This document concerns an ArsR/SmtB family transcription factor from Gammaproteobacteria and a 94-residue minibinder designed against it.

Target sequence: MSLPTSESLCSPQLFFKALAEPTRLKIILLLFKKTELCVCDFTQVFAMEQPRISRYLAELKGFDLIVGERRGKWVYYRLNINAGDWRYDVIQTTLAQQADFIKTELATLLSADNCC

Starting binder sequence: QNFKDRVLAKVLKRYGDRFKGVDLNDMNAMVELYMLIHDEVMAGIDEIEDPALRAAFKAIKEGDATEAQKDLVDAFMTKARSELKAAVEAYLAQ

The two are predicted to dock like this:
């Protein structure tokens, strides 16, 4: 098991820095809750122009916190963090204790047509 | 030839054929064009001539960007993606 150090794969400092920005935190919590989402889901939720959503997704991908997978004409994003990882526990606890932080975004997802 | 044009030329050369038969106005295609430019910009970040733009992309990479730096990156990427889309359309029309 020859893995890079935590500093090269998203050190603790970089992880908390990534979560300190509200939009990035909401994306992470939504992906934890929903498992996977498409770009169109994020554009419905955040009322942002698509290029800005793409930048946030590119940032999170660059931090190695999310991955995208093309399936047909859609790219689906999911967390790149599995159960057993300490970061999973941080995200899980944050959502469990602070679910109201994303309640508006979740309500929008539930009320919107499935765009993927 | 400036940094943006070098990035677009590299992306077009490497990935232009990927878009055969693809509706470039489709949201997924536009996101893919964005991601290809972004990856190439980050790979060549030290080649960015404009110091303010170079610092803005470095701050994005490190999670530290100010709102002004985010705006600068967003303006660059919007223009770059629009130009890439036109270049891919022209390439595929040959």
């Amino acid at each position: 098991m020859s893995l890079p150090t935590s500093e090269s794969l998203c050190s603790p400092q970089l992880f908390f820095k990534a979560l300190a920005e509200p939009t990035r935190l909401k994306i992470i919590l939504l992906l934890f809750k929903k498992t996977e989402l498409c770009v169109c889901d994020f554009t419905q939720v955040f009322a942002m122009e698509q290029p800005r959503i793409s930048r946030y997704l590119a940032e999170l991908k660059g931090f190695d916190l999310i991955v995208g997978e093309r399936r047909g004409k859609w790219v689906y994003y999911r967390l790149n963090i599995n159960a057993g990882d300490w970061r999973y526990d941080v995200i899980q606890t944050t959502l469990a204790q602070q679910a109201d932080f994303i309640k508006t975004e979740l309500a929008t997802l539930l009320s919107a047509d499935n765009c993927c | 030839q400036n940094f943006k044009d070098r990035v677009l030329a590299k992306v077009l050369k490497r990935y232009g054929d990927r878009f055969k038969g693809v509706d470039l106005n489709d949201m997924n295609a536009m996101v893919e064009l964005y991601m290809l430019i972004h990856d190439e910009v980050m790979a060549g970040i030290d080649e960015i001539e404009d110091p303010a733009l170079r610092a803005a992309f470095k701050a994005i990479k490190e999670g530290d960007a100010t709102e002004a730096q985010k705006d600068l990156v967003d303006a660059f990427m919007t223009k770059a993606r629009s130009e890439l889309k036109a270049a891919v359309e022209a390439y595929l029309a040959q």

The structures and binding effects described here all come from computer predictions; none was measured in a laboratory.

## Candidate 1: His38Phe

The first substitution was His38Phe, on the binder's helix 2. In the starting design, His38 rested against the target's Ala58 and made no other contact.

The change was predicted to be advantageous, so Phe38 was carried forward in the running best. It still met the target's Ala58, now with a fully nonpolar ring. A likely reason is that a greasy side chain suits a greasy neighbor better than histidine does. Tyr34 also gained contact with the target's Pro51, and Val73 with its Arg55.

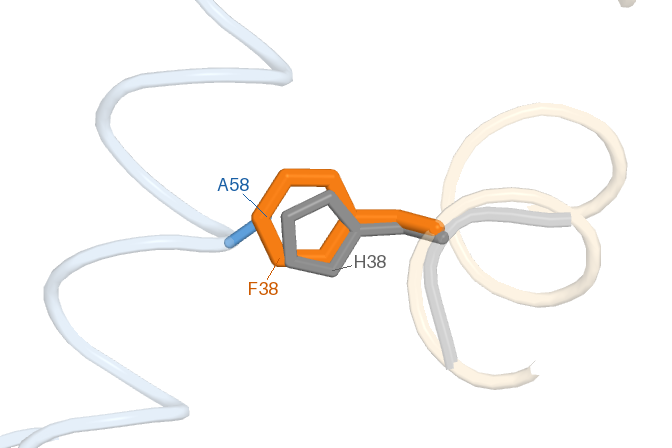
Close-up of His38Phe beside the target's Ala58, with the old side chain in gray, the new one in orange and the target in blue. In every panel, a dashed line is a polar contact in that particular model; the text counts only contacts that most of the models share.

## Candidate 2: Glu67Tyr

Glu67 sits on the binder's helix 4. In the running best it paired with the target's Arg52 in a salt bridge, though it also lay near a like charge, the target's Glu21. This candidate replaced it with tyrosine.

Predicted affinity fell sharply, and the running best was kept. The model could not place this variant reliably, so its new contacts are unknown. Tyrosine cannot supply the negative charge that faced Arg52, which may have contributed, but the contacts do not settle the matter.

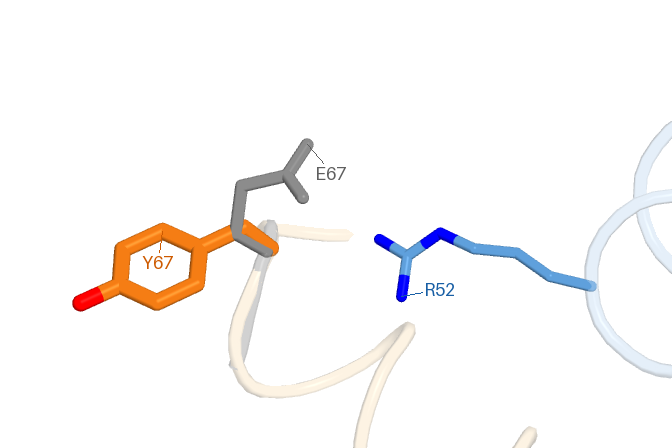
Close-up of Glu67Tyr near the target's Arg52, with the variant laid onto the earlier design's pose.

## Candidate 3: Ala75Lys

Ala75, also on helix 4, had no steady contact with the target. The substitution put a long, positively charged lysine there.

It was predicted to be tolerated, with affinity about level, and the running best did not change. Lys75 found no steady partner either, which probably explains the small effect. Elsewhere, Asp39 gained a salt bridge with the target's Lys61, while the contacts that had appeared with Phe38, Tyr34 to Pro51 and Val73 to Arg55, were lost.

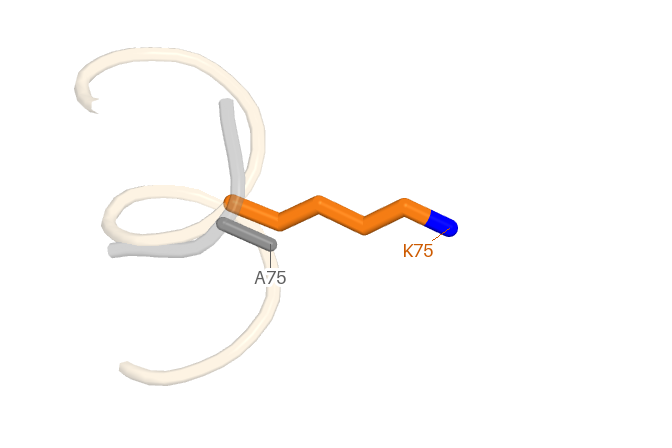
Close-up of Ala75Lys, where no target residue is close enough to be drawn.

## Candidate 4: Glu32Arg, Tyr34His, Ile60Met and Thr78Tyr

Four substitutions came together. On helix 2, Glu32 formed a salt bridge with the target's Arg70, and Tyr34 lay against its Pro51, Ser54 and Arg55. Ile60, on helix 3, touched the target's Glu59. Thr78, on helix 4, only grazed its Pro51.

The set was predicted to be severely damaging, and the running best stood. No trustworthy placement emerged, so no new contacts can be described. Glu32Arg would set one positive charge against another at Arg70, a plausible contributor, but this combination cannot separate its effect from the other three.

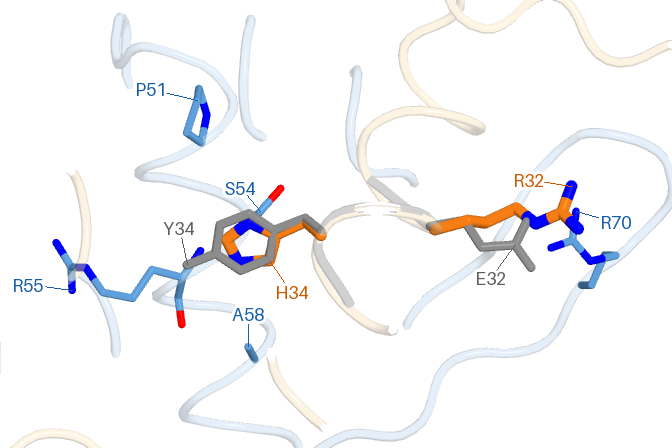
Close-up of Tyr34His and Glu32Arg, with the target's Pro51, Ser54, Arg55, Ala58 and Arg70, the variant laid onto the earlier design's pose.

## Candidate 5: Tyr34Asn

Here Tyr34 was changed alone, to asparagine. The tyrosine had covered the target's Pro51, Ser54 and Arg55.

Predicted affinity fell, and Tyr34 stayed. Asn34 formed hydrogen bonds with the target's Gln50 and Ser54 but no longer reached Pro51 or Arg55. The likely cost was the loss of a large side chain's contact surface, which the new polar contacts did not repay. Several contacts elsewhere also shifted, so this explanation may be incomplete.

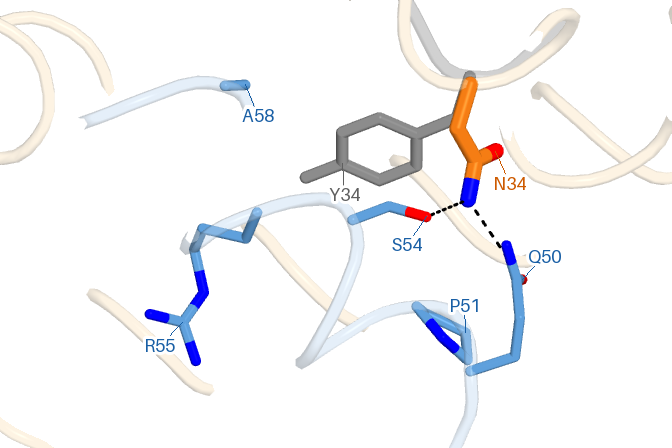
Close-up of Tyr34Asn with the target's Gln50, Pro51, Ser54, Arg55 and Ala58.

## Candidate 6: Asn28Gln, Val31His, Asp71Glu and Ala75Lys

This candidate combined two changes on helix 2 with two on helix 4. Asn28 hydrogen-bonded to the backbone of the target's Lys73 and touched its Trp74. Val31 nestled against the target's Val39 and Gln50. Asp71 paired with its Arg52, and Ala75 had no steady contact.

The group was predicted to be advantageous, and all four substitutions entered the running best. His31 now met the target's Val39, Ser54, Leu57 and Tyr77, with hydrogen bonds to Ser54 and Tyr77. Gln28 lost the Lys73 bond but lay against Trp74 and Val75. Neither Glu71 nor Lys75 made steady contact. Histidine's ability to combine packing with hydrogen bonding is the likeliest source of the gain, though the four effects were not separated.

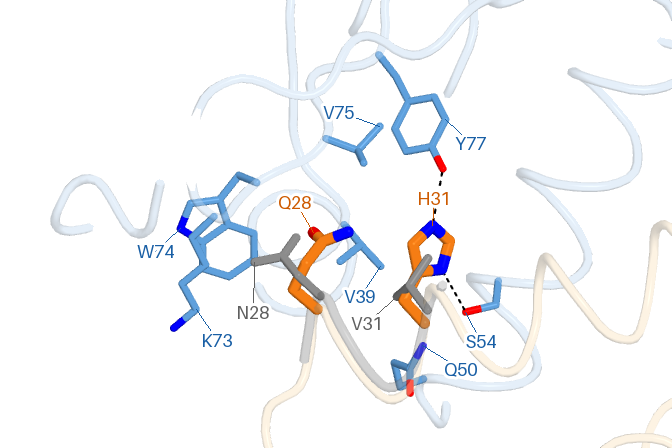
Close-up of Val31His and Asn28Gln with target residues including Val39, Ser54, Trp74, Val75 and Tyr77.

## Candidate 7: Tyr34Trp, Lys70Gln, Asp74Asn and Arg81Asn

Tyr34 again covered the target's Pro51, Ser54 and Arg55. The other three positions lie on helix 4: Lys70 bridged to the target's Glu21 and lay along Arg55, despite like charges at Arg24 and Arg55; Asp74 formed a salt bridge with Arg55; and Arg81 hydrogen-bonded to Gln50 and touched Pro51.

Together the changes were predicted to be tolerated, leaving affinity about where it was and the running best in place. Trp34 kept the tyrosine's contacts and added the target's Ala58. Gln70 and Asn74 stayed against Arg55, while Asn81 had little contact left. The broad aromatic surface may have offset lost charge pairs, but only the net result is known.

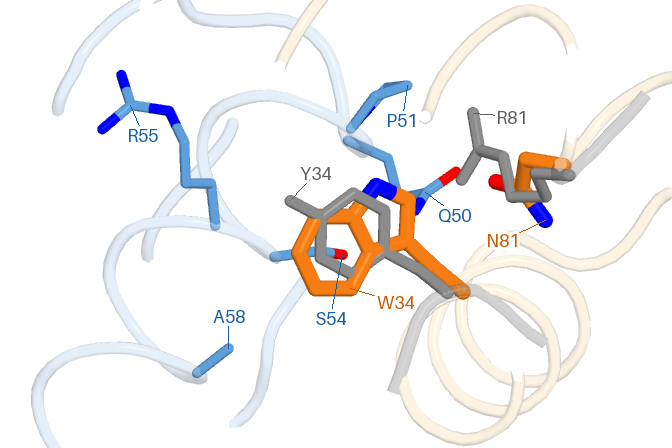
Close-up of Tyr34Trp and Arg81Asn with the target's Gln50, Pro51, Ser54, Arg55 and Ala58.

## Candidate 8: Lys70Tyr

Lys70 was next replaced alone, by tyrosine. The contacts at stake were its salt bridge with the target's Glu21 and its packing along Arg55.

Predicted affinity barely moved, so the running best was retained. Tyr70 stayed on the target's Arg55, added contact with Glu59, and hydrogen-bonded to Arg24 and Glu59. These new contacts plausibly made up for the lost charge pair.

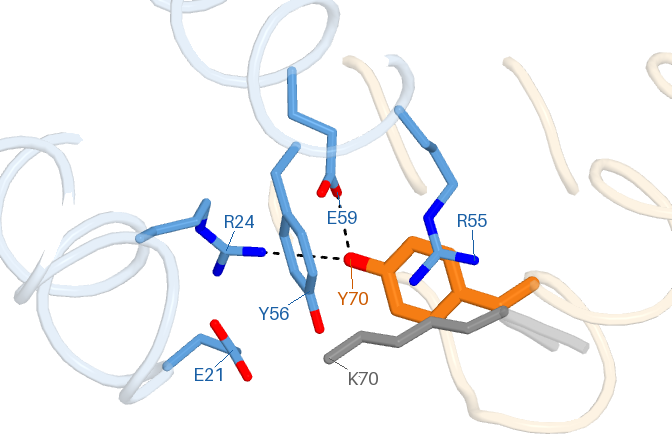
Close-up of Lys70Tyr with the target's Glu21, Arg24, Arg55, Tyr56 and Glu59.

## Candidate 9: His31Tyr, Glu32Tyr, Lys61Tyr and Asp74Lys

Three tyrosines and a lysine went in at once. His31 had its packing and its hydrogen bonds to the target's Ser54 and Tyr77; Glu32 had its salt bridge with Arg70; Asp74 had its salt bridge with Arg55. The binder's Lys61, on helix 3, only brushed the target's Leu14 and Phe63.

The combination was predicted to be severely damaging, and the running best remained. The model gave no dependable placement. Two negative charges facing target arginines were removed, one of them replaced by a positive charge, which may have hurt; the individual contributions remain unknown.

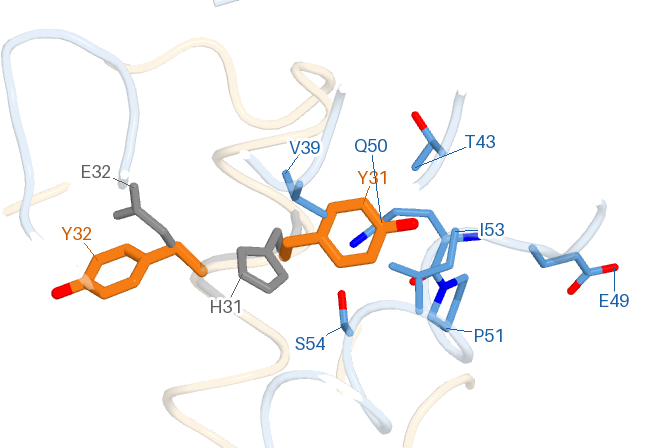
Close-up of His31Tyr and Glu32Tyr with target residues including Val39, Gln50 and Ser54, the variant laid onto the earlier design's pose.

## Candidate 10: Gln28Asn, His31Asp, Glu62Ala and Asp64Glu

Gln28 lay against the target's Trp74 and Val75, and His31 occupied its pocket of packing and hydrogen bonds. Glu62, on helix 3, made only slight contact with the target's Leu14 and Lys17. Asp64, in a loop, formed a salt bridge with Lys17.

Predicted affinity fell, and none of the four was adopted. Asp31 kept the hydrogen bonds to the target's Ser54 and Tyr77 but lost contact with Leu57 and the packing on Ser54. Asn28 exchanged Val75 for Val39, and Glu64 preserved the Lys17 bridge. Reduced packing by the smaller Asp31 is one possible cause, though not an isolated one.

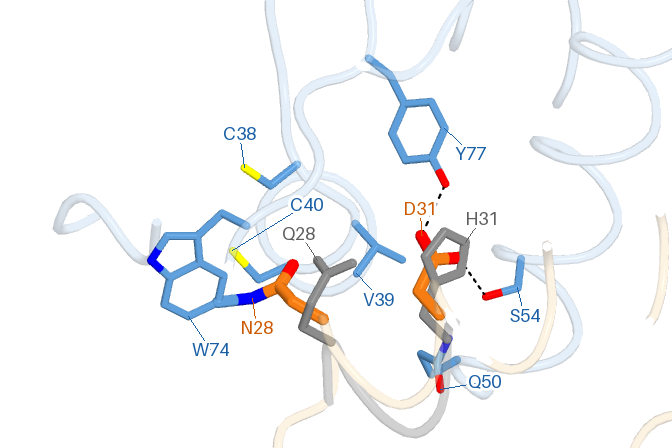
Close-up of His31Asp and Gln28Asn with target residues including Val39, Ser54, Trp74 and Tyr77.

## Candidate 11: Tyr34Leu

Tyr34 was tested alone once more, this time as leucine, which is nonpolar but not aromatic. The tyrosine's contacts were still the target's Pro51, Ser54 and Arg55.

The swap was predicted to be tolerated, and the running best kept its tyrosine. Leu34 held on to Pro51 and Ser54 but let go of Arg55. Its sizeable nonpolar side chain probably preserved enough of the packing.

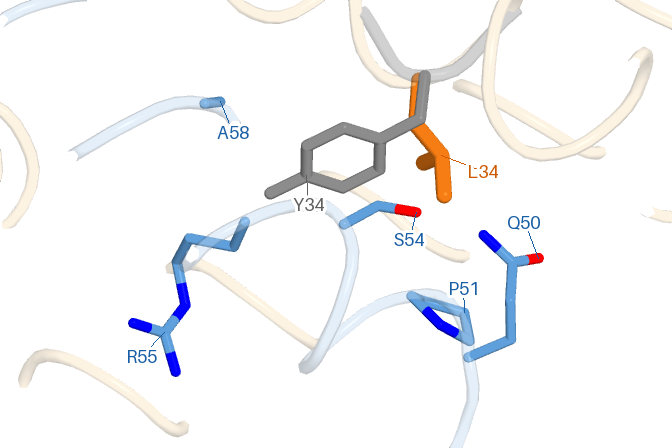
Close-up of Tyr34Leu with the target's Gln50, Pro51, Ser54, Arg55 and Ala58.

## Candidate 12: Asp64Tyr

Asp64, the loop residue bridging to the target's Lys17, became tyrosine with no other change.

Predicted affinity was essentially unchanged, and the running best stood. Tyr64 only grazed Lys17, so the salt bridge was gone at little apparent cost. That suggests this charge pair contributes little in the model.

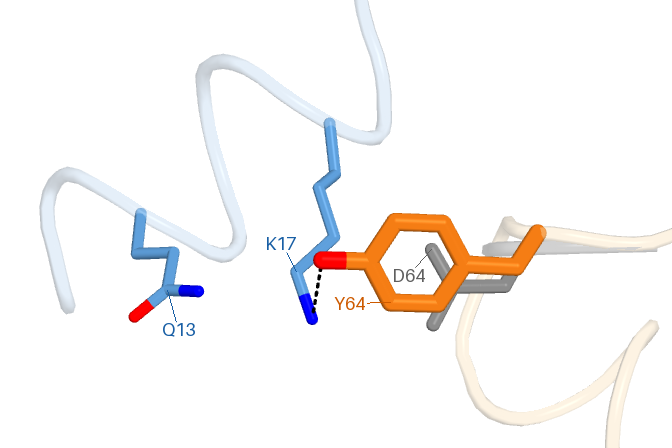
Close-up of Asp64Tyr with the target's Gln13 and Lys17.

## Candidate 13: His31Ile, Asp39Glu, Ile60Gly and Glu62Gln

His31 again brought its packing and two hydrogen bonds, and Asp39, on helix 2, its salt bridge with the target's Lys61. Ile60 touched the target's Glu59, while Glu62 made only marginal contact with Leu14 and Lys17.

The set was predicted to be severely damaging and was not carried forward. Ile31 touched the target's Val39 and Gln50 but could not replace the side-chain hydrogen bonds. Glu39 kept its bridge, Gly60 had almost no contact, and Gln62 changed little. Losing polar contacts at 31 and side-chain bulk at 60 may both have mattered.

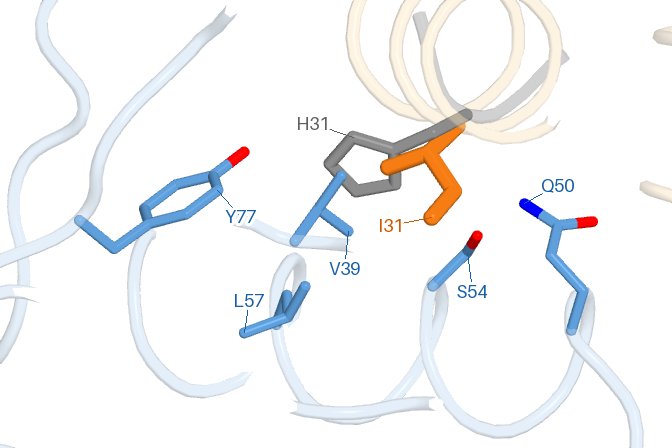
Close-up of His31Ile with the target's Val39, Gln50, Ser54, Leu57 and Tyr77.

## Candidate 14: Asp26Met, Phe38Met, Glu62Pro and Asp64Pro

Asp26, in a loop, formed a salt bridge with the target's Lys73. Phe38 lay on Ala58, Glu62 slightly touched Leu14 and Lys17, and Asp64 bridged to Lys17. Two became methionine and two proline.

Predicted affinity dropped steeply, leaving the running best untouched. Met26 moved onto the target's Trp74, Met38 stayed on Ala58, Pro62 barely met Phe63, and Pro64 had no steady contact. Proline restricts the backbone, so the pair may have disturbed the binder's shape, but the contacts cannot confirm it.

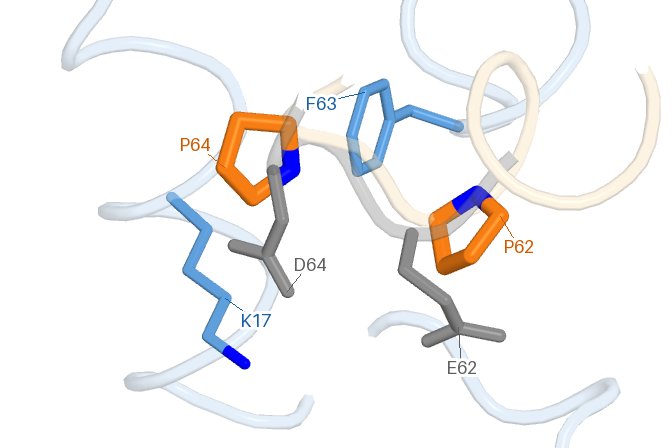
Close-up of Glu62Pro and Asp64Pro with the target's Lys17 and Phe63.

## Candidate 15: Gln28Asp, Tyr34His, Val73Ala and Asp74Ser

Gln28 lay on the target's Trp74 and Val75; Tyr34 covered Pro51, Ser54 and Arg55; Val73, on helix 4, just touched Arg55; and Asp74 formed a salt bridge with that same arginine.

These substitutions were together predicted to be severely damaging, and the running best was kept. Without a reliable placement, the new contacts are unknown. Less bulk at 34 and a lost charge at 74 could each have weakened the grip around Arg55, but nothing here separates them.

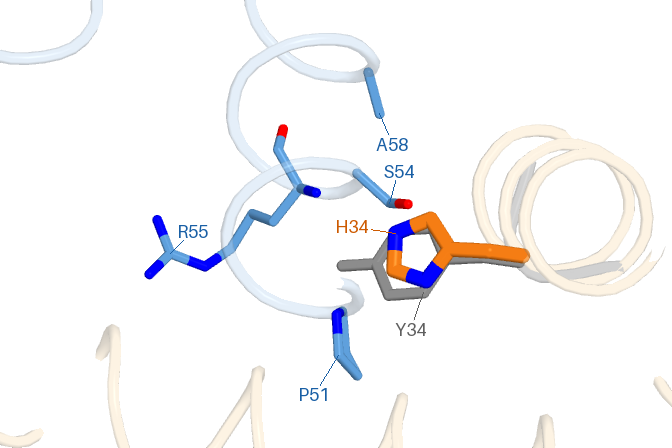
Close-up of Tyr34His with the target's Pro51, Ser54, Arg55 and Ala58, the variant laid onto the earlier design's pose.

## Candidate 16: Glu32Arg

Glu32, with its salt bridge to the target's Arg70, was changed to arginine on its own.

This single substitution was predicted to be severely damaging, and it was rejected. Again the model offered no placement to trust. The likely reason is charge: an attractive pair became two positive side chains facing each other.

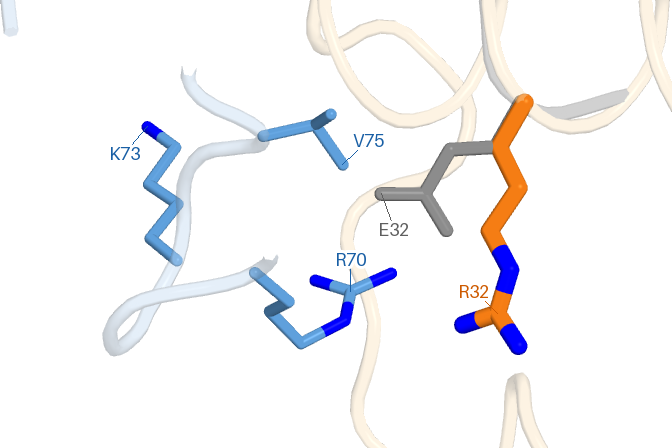
Close-up of Glu32Arg with the target's Arg70, Lys73 and Val75, the variant laid onto the earlier design's pose.

## The final design

The overall best was the design from candidate 6, carrying Asn28Gln, Val31His, His38Phe, Asp71Glu and Ala75Lys. Its predicted affinity was far better than the starting design's.

Final binder sequence: QNFKDRVLAKVLKRYGDRFKGVDLNDMQAMHELYMLIFDEVMAGIDEIEDPALRAAFKAIKEGDATEAQKELVDKFMTKARSELKAAVEAYLAQ

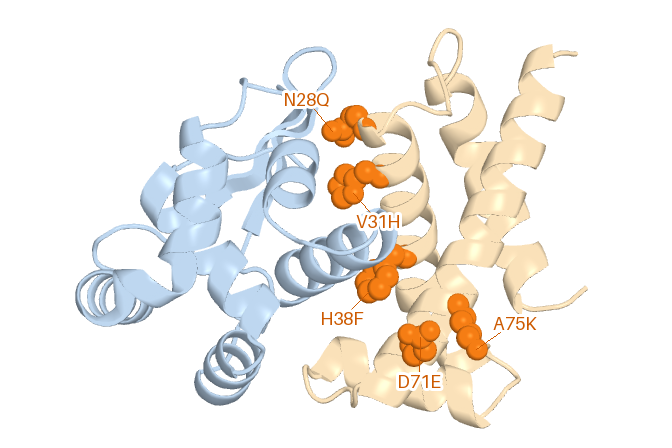
The whole final complex, with the target in pale blue, the binder in pale orange and the side chains that differ from the start as orange spheres.

## What this target wants from a binder

The predictions favor a helix 2 that combines charge, bulk and polarity. Position 32 has the clearest need: a negative side chain facing the target's Arg70, and never a positive one. Position 34 favors a large side chain with nonpolar surface over the target's Pro51 and Ser54. Tyrosine and leucine performed alike, tryptophan held up within a group, and asparagine was worse.

At position 31, histidine is the best choice seen, packing near the target's Val39 and Leu57 while hydrogen-bonding to Ser54 and Tyr77. Aspartate, tyrosine and isoleucine appeared only in groups that lost, so their individual costs are uncertain. Phenylalanine at 38 suits the target's Ala58 better than histidine. Glutamine at 28 fits beside Trp74 and Val75, though its own benefit was never isolated.

Helix 4 is more mixed. Position 70 accepts tyrosine, and position 75 accepts lysine, but tyrosine at 67 is best avoided even though the reason is unclear. An acid at 74 can pair with the target's Arg55; asparagine was tolerated there within a group, while lysine and serine appeared only in failed groups. In the loop, the salt bridge from 64 to Lys17 seems dispensable, since tyrosine was tolerated. Prolines at 62 and 64 are a risk, though their effect was not separated from the changes made with them.